# A minibinder for an Amycolatopsis cellulose-binding protein

Exposed aromatic rings surrounded by polar groups pose a double problem: a binder has to cover the rings while satisfying the nearby groups that lose their water. The target here, a cellulose-binding protein from Amycolatopsis, presented such a site across several strands and their adjoining loops. Each effect described rests on a computed assessment of a predicted structure, and nothing was measured.

Target sequence: MPSTPASSASPAPVPTVLRQSATSASATSSAPSTPSTSQAAPPPVRIASCTVHYAVTDQWNNGFTASVAVTNTGSETLSPWTAGWTFTAGQRVTHSWNGDYSQSGSRVTMNAVSYNLTLAPGATVDIGFNGAFDHGNPAPGGFTLNGARCGIV

Starting binder, 66 residues: QNFDFSNGNFTEATFQRQLERFRAQMQAEARRYFPDGRLSREAREEFARQAESFLEVLYDRYRRSQ

Structure prediction before any mutation:
Amino acid sequence: MPSTPASSASPAPVPTVLRQSATSASATSSAPSTPSTSQAAPPPVRIASCTVHYAVTDQWNNGFTASVAVTNTGSETLSPWTAGWTFTAGQRVTHSWNGDYSQSGSRVTMNAVSYNLTLAPGATVDIGFNGAFDHGNPAPGGFTLNGARCGIV
Amino acid sequence: QNFDFSNGNFTEATFQRQLERFRAQMQAEARRYFPDGRLSREAREEFARQAESFLEVLYDRYRRSQ
Repeated sequence: MPSTPASSASPAPVPTVLRQSATSASATSSAPSTPSTSQAAPPPVRIASCTVHYAVTDQWNNGFTASVAVTNTGSETLSPWTAGWTFTAGQRVTHSWNGDYSQSGSRVTMNAVSYNLTLAPGATVDIGFNGAFDHGNPAPGGFTLNGARCGIV
Repeated sequence: QNFDFSNGNFTEATFQRQLERFRAQMQAEARRYFPDGRLSREAREEFARQAESFLEVLYDRYRRSQ
């Protein structure tokens, strides 16, 4: 059923007639003065503040090279940033660049290094790493950036 | 994902292509964060360490494939 959602109204041209209460300029930010109860529209399942493109760029018998391009699609600058993922087939990171890795079991954490600590909105960091594997080398199922789940592109 | 790997030889041309890709990746990252070339000493040293580590691994692969 193609239901046409009502378009949101333009911002009302309503000036604040009365000054805000002088007593609570610092307390509540005038939350009761604003009719802001219509923000409950459920978003699509995946409104991510980051995206990741993961690619195995070279592979040999028991090793591989991969690229993890992480884009900050949110509105906040991240400083520092940390990317994360979990391997599903026992892969291990052995070297990295543009990121400093640590790994516990299958969980990889990739931290910003001293030259790329800041990831501004719209910016991309292209992390590279070498890894090892024994039986297959599937891509990780998902990625995080500072704890938030990223969309996979 | 269906990823199809080829086990082709690691030739001189392959080595040069991998080295160029790596250099381009590092240069792009450096330009993003240091567009006017003002690197702190610590940042320059870390950049150099990352590059050296990659080159050692790549060179070892090339040597072993000859």

The binder laid two helices across the site. Its Phe22, Met26, Gln50 and Phe54 gathered around target Trp97, while Glu29, Tyr33, Phe34, Glu46 and Phe47 were among those enclosing target Tyr115. Each mutant was made from the incumbent, the best design up to that point, and compared with it.

## Target Trp60 and the Tyr115 rim

Mutating binder Arg61 to Trp greatly improved predicted binding. The arginine, on helix 2, had formed a salt bridge with target Asp58 and rested against target Trp60. The tryptophan gave up the bridge but lay against target Trp60, Asn62 and Gly63. As the binder shifted, its Asn9 and Ser53 gained hydrogen bonds to target Asn61 and His95, respectively, and its Thr14 reached target Trp60. The new seating may have mattered as much as the ring itself. This mutant became the incumbent.

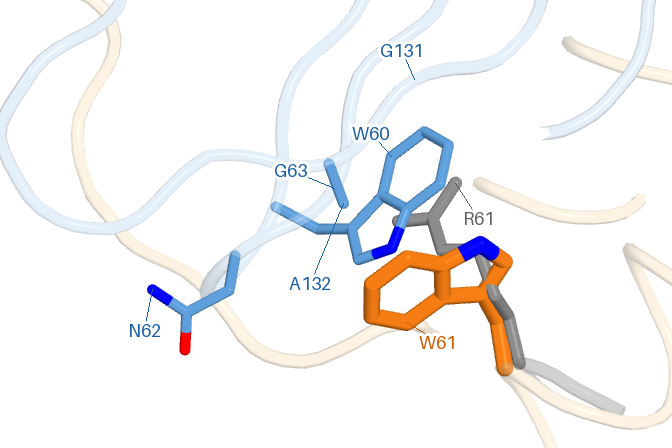
Binder Arg61 to Trp beside target Trp60, Asn62 and Gly63, with the old side chain gray, the new one orange and target residues blue. Here and below, any dashes link polar atoms that lie close in one sampled model; the text counts only contacts that most of the models share.

With binder Glu46 changed to Arg, predicted affinity decreased sharply. The glutamate had leaned on target Tyr115 from helix 2, and the mutant could not be placed reliably. A longer, positive side chain may suit this rim poorly.

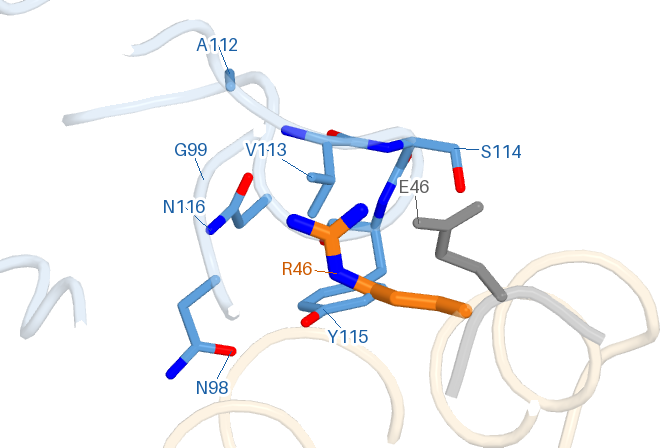
Binder Glu46 to Arg, overlaid on the earlier pose near target Val113, Ser114 and Tyr115.

The mutant combining binder Phe10 to Leu and Ala51 to Tyr was a far poorer predicted binder. Phe10, in a loop, had covered target Trp60, while Ala51 on helix 2 only grazed target Leu18. No dependable pose emerged, so either the lost aromatic contact or the added bulk could have been responsible.

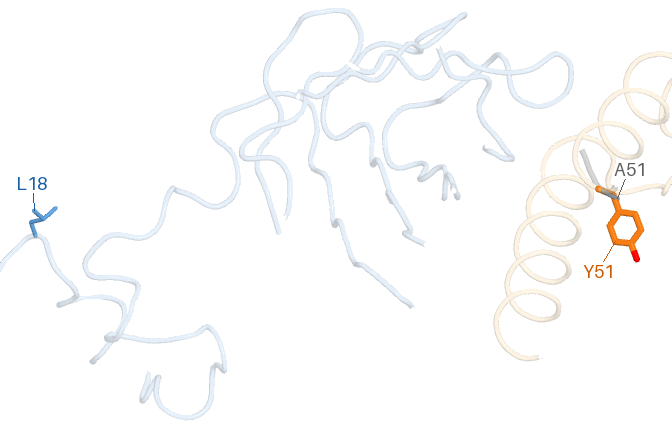
Binder Ala51 to Tyr beside target Leu18.

Changing binder Gly8 to Leu and Asn9 to Asp was predicted to diminish binding severely. Both loop residues had hydrogen-bonded to target Asn61, the glycine from backbone to backbone, and the mutant's placement was uncertain. Leucine cannot readily adopt all of glycine's backbone shapes, and aspartate lacks asparagine's side-chain donor, so either might have upset this pairing.

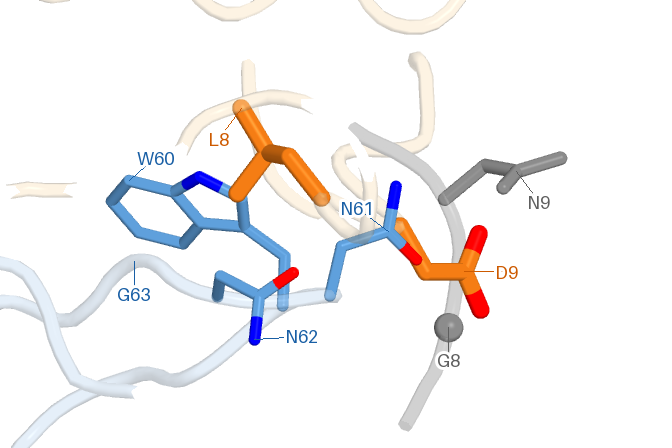
Binder Gly8 to Leu and Asn9 to Asp, overlaid on the earlier pose near target Trp60, Asn61 and Asn62.

## The end of helix 1 and the connecting loop

Binder Arg32 to His greatly reduced predicted binding. The arginine had reached from helix 1 to hydrogen-bond with the backbone of target Thr124, whereas histidine, probably too short, held no lasting contact. The binder moved, separating its Met26 from target Trp97 and its Glu29 from target Tyr115 and Asn116.

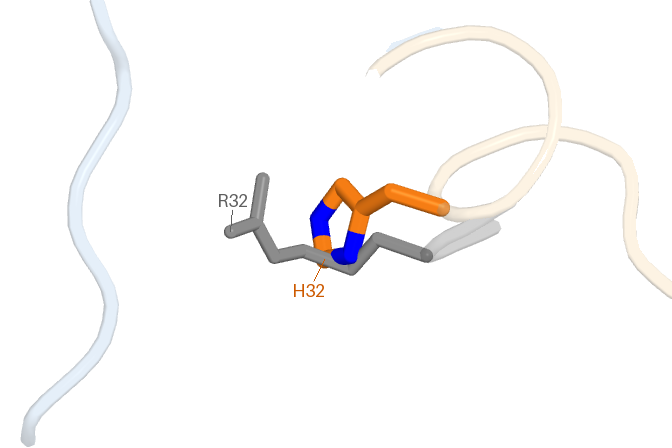
Binder Arg32 to His, with no target residue near enough to draw.

A mutant carrying binder Phe34 to Ile and Glu42 to Lys was predicted to bind much worse. Loop residue 34 lost its hold on target Tyr115, and the lysine on helix 2 only brushed target Ser114, where glutamate had sat closely. Binder Tyr33 also came away from target Thr118. A looser grip on this target loop is a plausible cause, though neither mutation was tested alone.

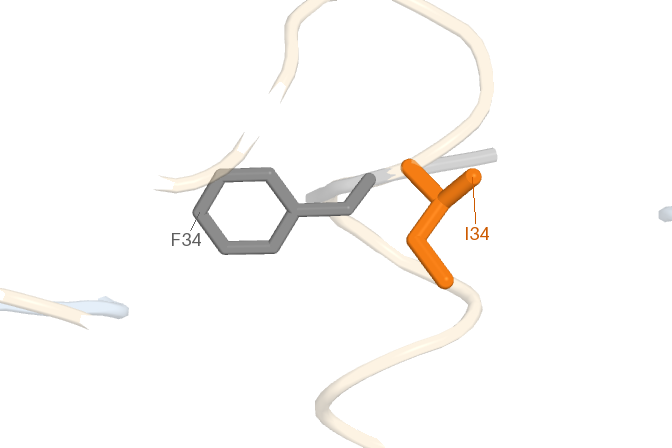
Binder Phe34 to Ile, with no target residue within drawing range.

## The strand face and its margins

Predicted affinity decreased when binder Gln18 went to Leu and Arg23 to Lys, both on helix 1. Gln18 had hydrogen-bonded to target Asp58 and Thr65; leucine touched both, plus target Trp60, but cannot make those bonds. Position 23 had no stable partner before or after. The lost polar pairing is therefore the likelier cause, and a new salt bridge from binder Arg21 to target Asp58 did not rescue the mutant.

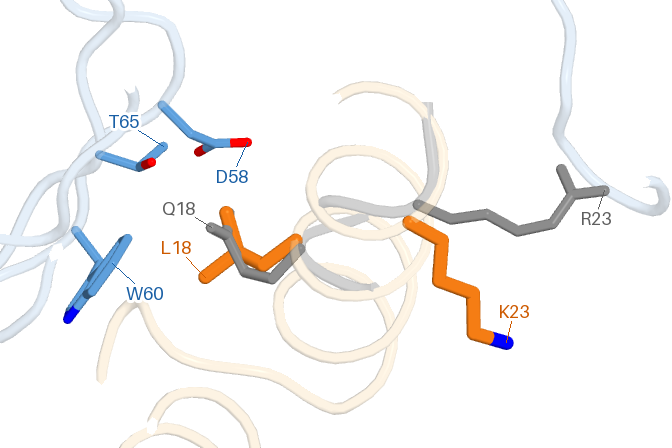
Binder Gln18 to Leu and Arg23 to Lys, with target Asp58, Trp60 and Thr65.

Binder Asn2 to Leu gave a much poorer predicted binder. This loop residue had made no persistent contact with the target, yet the mutant had no reliable pose. The contacts do not explain the result.

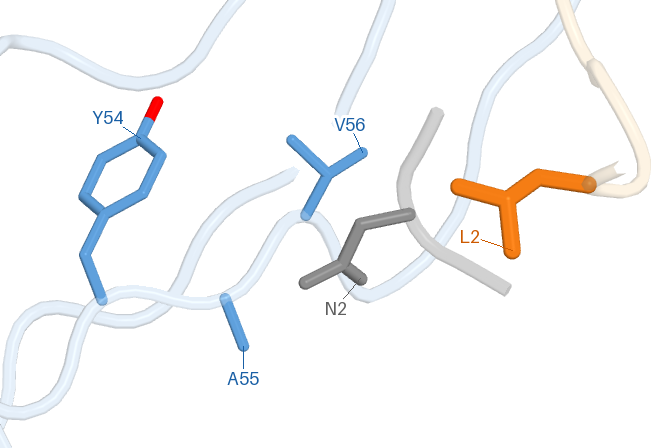
Binder Asn2 to Leu, overlaid on the earlier pose near target Tyr54, Ala55 and Val56.

Mutating binder Phe54 to Tyr was predicted to diminish binding greatly. The helix 2 ring still met target Trp97 and now also touched target Asn130. However, the pose changed: binder Gln25 lost its hydrogen bond to target Asp126, and binder Glu29 left target Tyr115 and Asn116. Making room for one hydroxyl may have displaced the other helix.

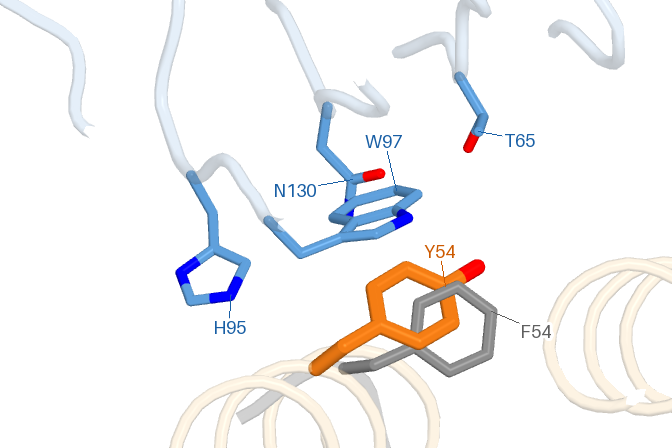
Binder Phe54 to Tyr among target Thr65, His95, Trp97 and Asn130.

With binder Phe15 changed to Tyr, predicted binding was reduced. On helix 1, phenylalanine had only skimmed target Pro13, while tyrosine settled against it. Binder Tyr33 meanwhile lost its packing against target Thr118, suggesting that a peripheral contact came at the expense of the main site.

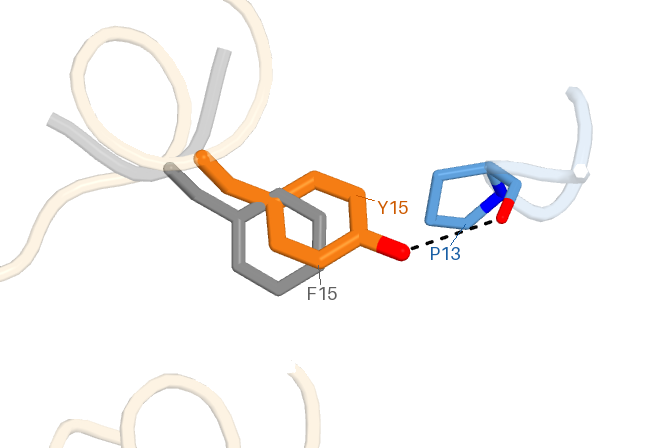
Binder Phe15 to Tyr beside target Pro13.

Together, binder Gln18 to Arg and Glu46 to Leu caused a large decrease in predicted affinity. Arginine formed a salt bridge with target Asp58 but lost target Thr65, and leucine lay against target Val113 and Tyr115. Further salt bridges appeared as the binder moved, but its Gly8 and Asn9 no longer bonded to target Asn61. The added charge pairs apparently could not replace what was lost.

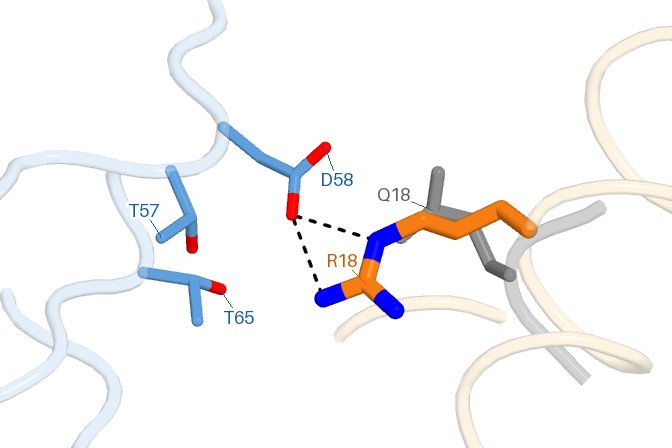
Binder Gln18 to Arg near target Thr57, Asp58 and Thr65.

The helix 2 mutant with binder Gln50 to Phe and Val57 to Leu was predicted to bind far worse. Gln50 had touched both target Trp97 and Tyr115 while hydrogen-bonding to that tyrosine and the backbone of target Asn98. Val57 had rested on target His95 and Asn130. The mutant gave no trustworthy pose; phenylalanine cannot supply those bonds, though crowding by leucine may also have contributed.

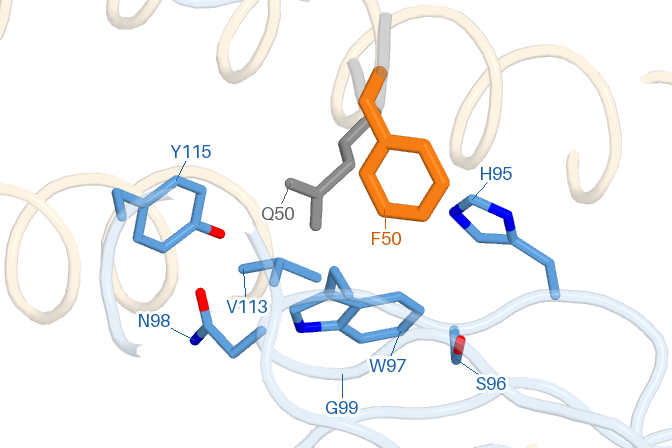
Binder Gln50 to Phe, overlaid on the earlier pose near target Trp97, Asn98 and Tyr115.

Predicted binding was strongly reduced by binder Gln18 to His with Leu55 to Phe. Histidine kept a hydrogen bond to target Asp58 but not to target Thr65, and position 55 on helix 2 lost contact with target Val14. The altered pose brought binder Glu29 and Glu46 close to target Asp126 and Asp100, respectively, so repulsion may have added to the cost.

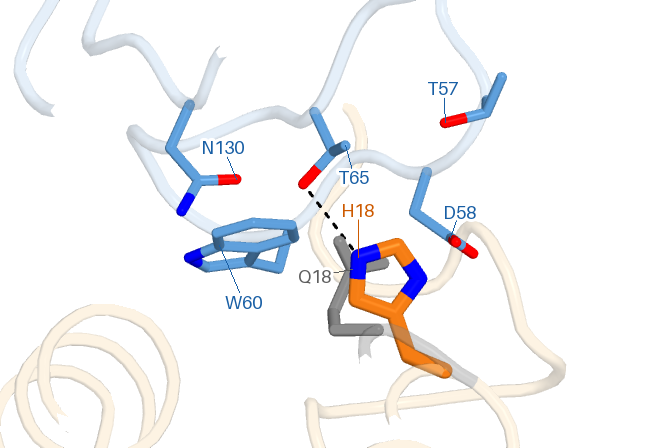
Binder Gln18 to His near target Asp58, Trp60 and Thr65.

Binder Phe15 to Gly with Arg41 to Met left predicted binding essentially unchanged, and the incumbent stayed. The faint contact with target Pro13 vanished, and position 41 on helix 2 had no regular partner in either form. Binder Gln18 also lost its hydrogen bond to target Asp58, which suggests that this bond was dispensable.

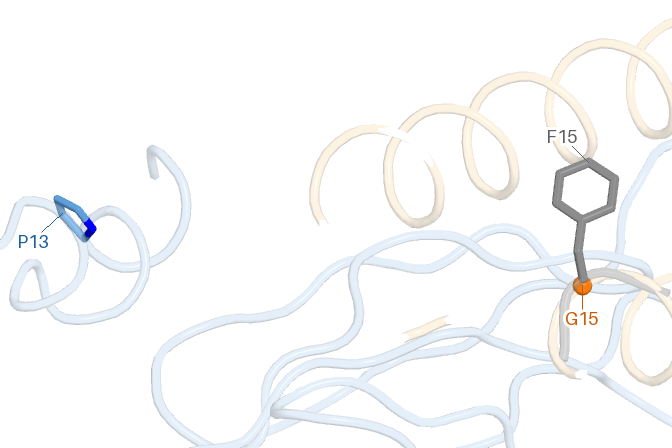
Binder Phe15 to Gly beside target Pro13.

## Around target Asn98, Tyr115 and His95

Changing binder Met26 to Gln and Trp61 to Gln was predicted to boost binding greatly. On helix 1, methionine had lain against target Leu18 and Trp97; glutamine instead hydrogen-bonded to target Asn98 and Tyr115. Binder Gln61 still touched target Trp60, though no longer target Asn62 or Gly63. Satisfying polar groups beside the aromatic rings is a plausible source of the gain, but the two mutations were not separated. Both were carried forward in the new incumbent.

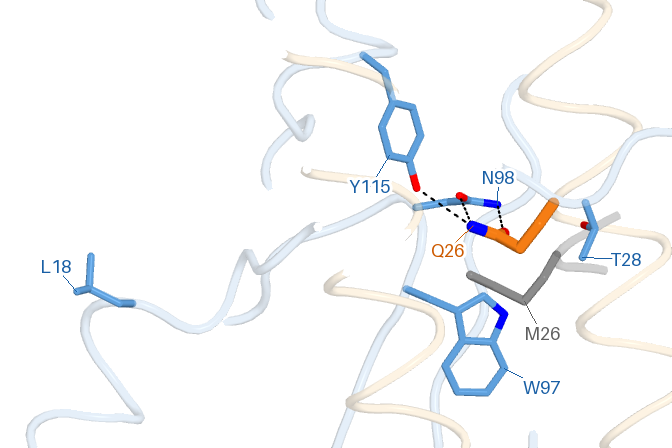
Binder Met26 to Gln among target Trp97, Asn98 and Tyr115.

Binder Phe47 to Tyr with Arg49 to Gln, both on helix 2, made a far poorer predicted binder. Position 47 kept target Tyr115 but lost target Ala27, while position 49 had no consistent contact either way. In the shifted pose, target Tyr115 lost both its hydrogen bond with binder Gln26 and its contact with binder Glu29.

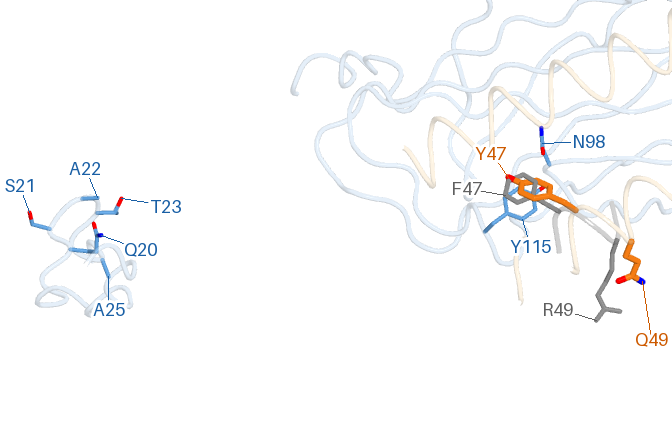
Binder Phe47 to Tyr and Arg49 to Gln near target Ala25, Asn98 and Tyr115.

On its own, binder Phe47 to Tyr also decreased predicted affinity steeply. The ring again left target Ala27, and binder Glu29 again parted from target Tyr115. This mutation was thus sufficient for a large loss, perhaps because the hydroxyl did not fit a closely packed space.

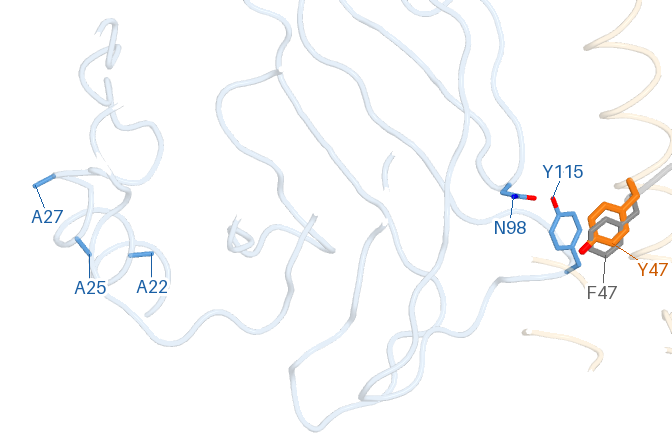
Binder Phe47 to Tyr near target Ala27, Asn98 and Tyr115.

After binder Ser53 was mutated to Asp, predicted binding was about the same. The helix 2 serine had hydrogen-bonded to target His95, which aspartate scarcely reached. That bond probably contributed little, and the incumbent was kept.

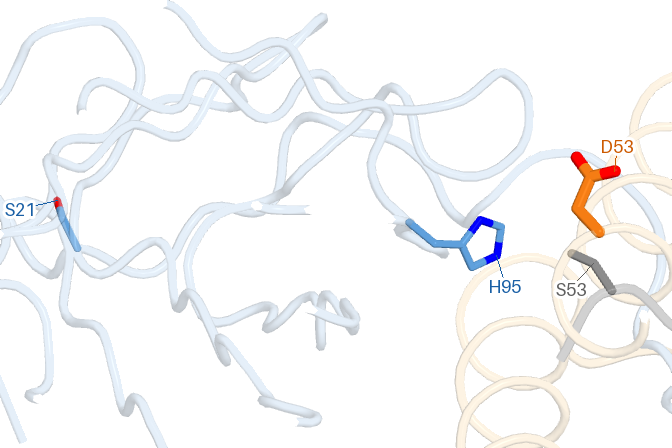
Binder Ser53 to Asp near target Ser21 and His95.

## The whole interface

The best design overall differed from the start by Met26 to Gln and Arg61 to Gln, the latter by way of Trp. It was predicted to bind far better than the starting binder, and its interface was modelled with confidence.

Final binder: QNFDFSNGNFTEATFQRQLERFRAQQQAEARRYFPDGRLSREAREEFARQAESFLEVLYDQYRRSQ

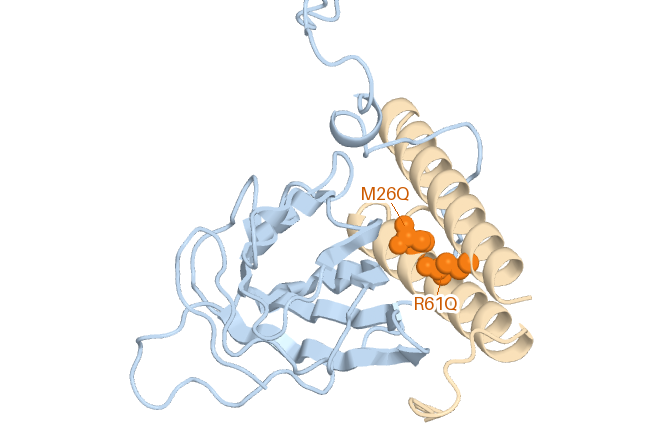
The final complex, with the target pale blue, the binder pale orange and the changed side chains, Gln26 and Gln61, as orange spheres.

The predictions favored aromatic cover for the target's exposed rings: binder Phe10 on target Trp60, binder Phe22 and Phe54 on target Trp97, and binder Tyr33, Phe34 and Phe47 on target Tyr115. Between these they favored neutral amides, with binder Gln26 and Gln50 bonding to target Asn98 and Tyr115, and binder Gln18 to target Thr65. At the edges, the favored design kept binder Gly8 against the backbone of target Asn61, a long Arg32 reaching target Thr124, and acidic Glu29 and Glu46 beside target Tyr115. Both improved designs had an uncharged residue at binder position 61. Several of these preferences rest on paired mutations or on contacts alone.

The predictions argued against adding hydroxyls to binder Phe15, Phe47 or Phe54, shortening Arg32, reversing the charge of Glu46, or putting leucine at the seemingly idle Asn2. They also tended to disfavor a new local contact when it pulled the binder away from the target loops bearing Asn61 and Tyr115.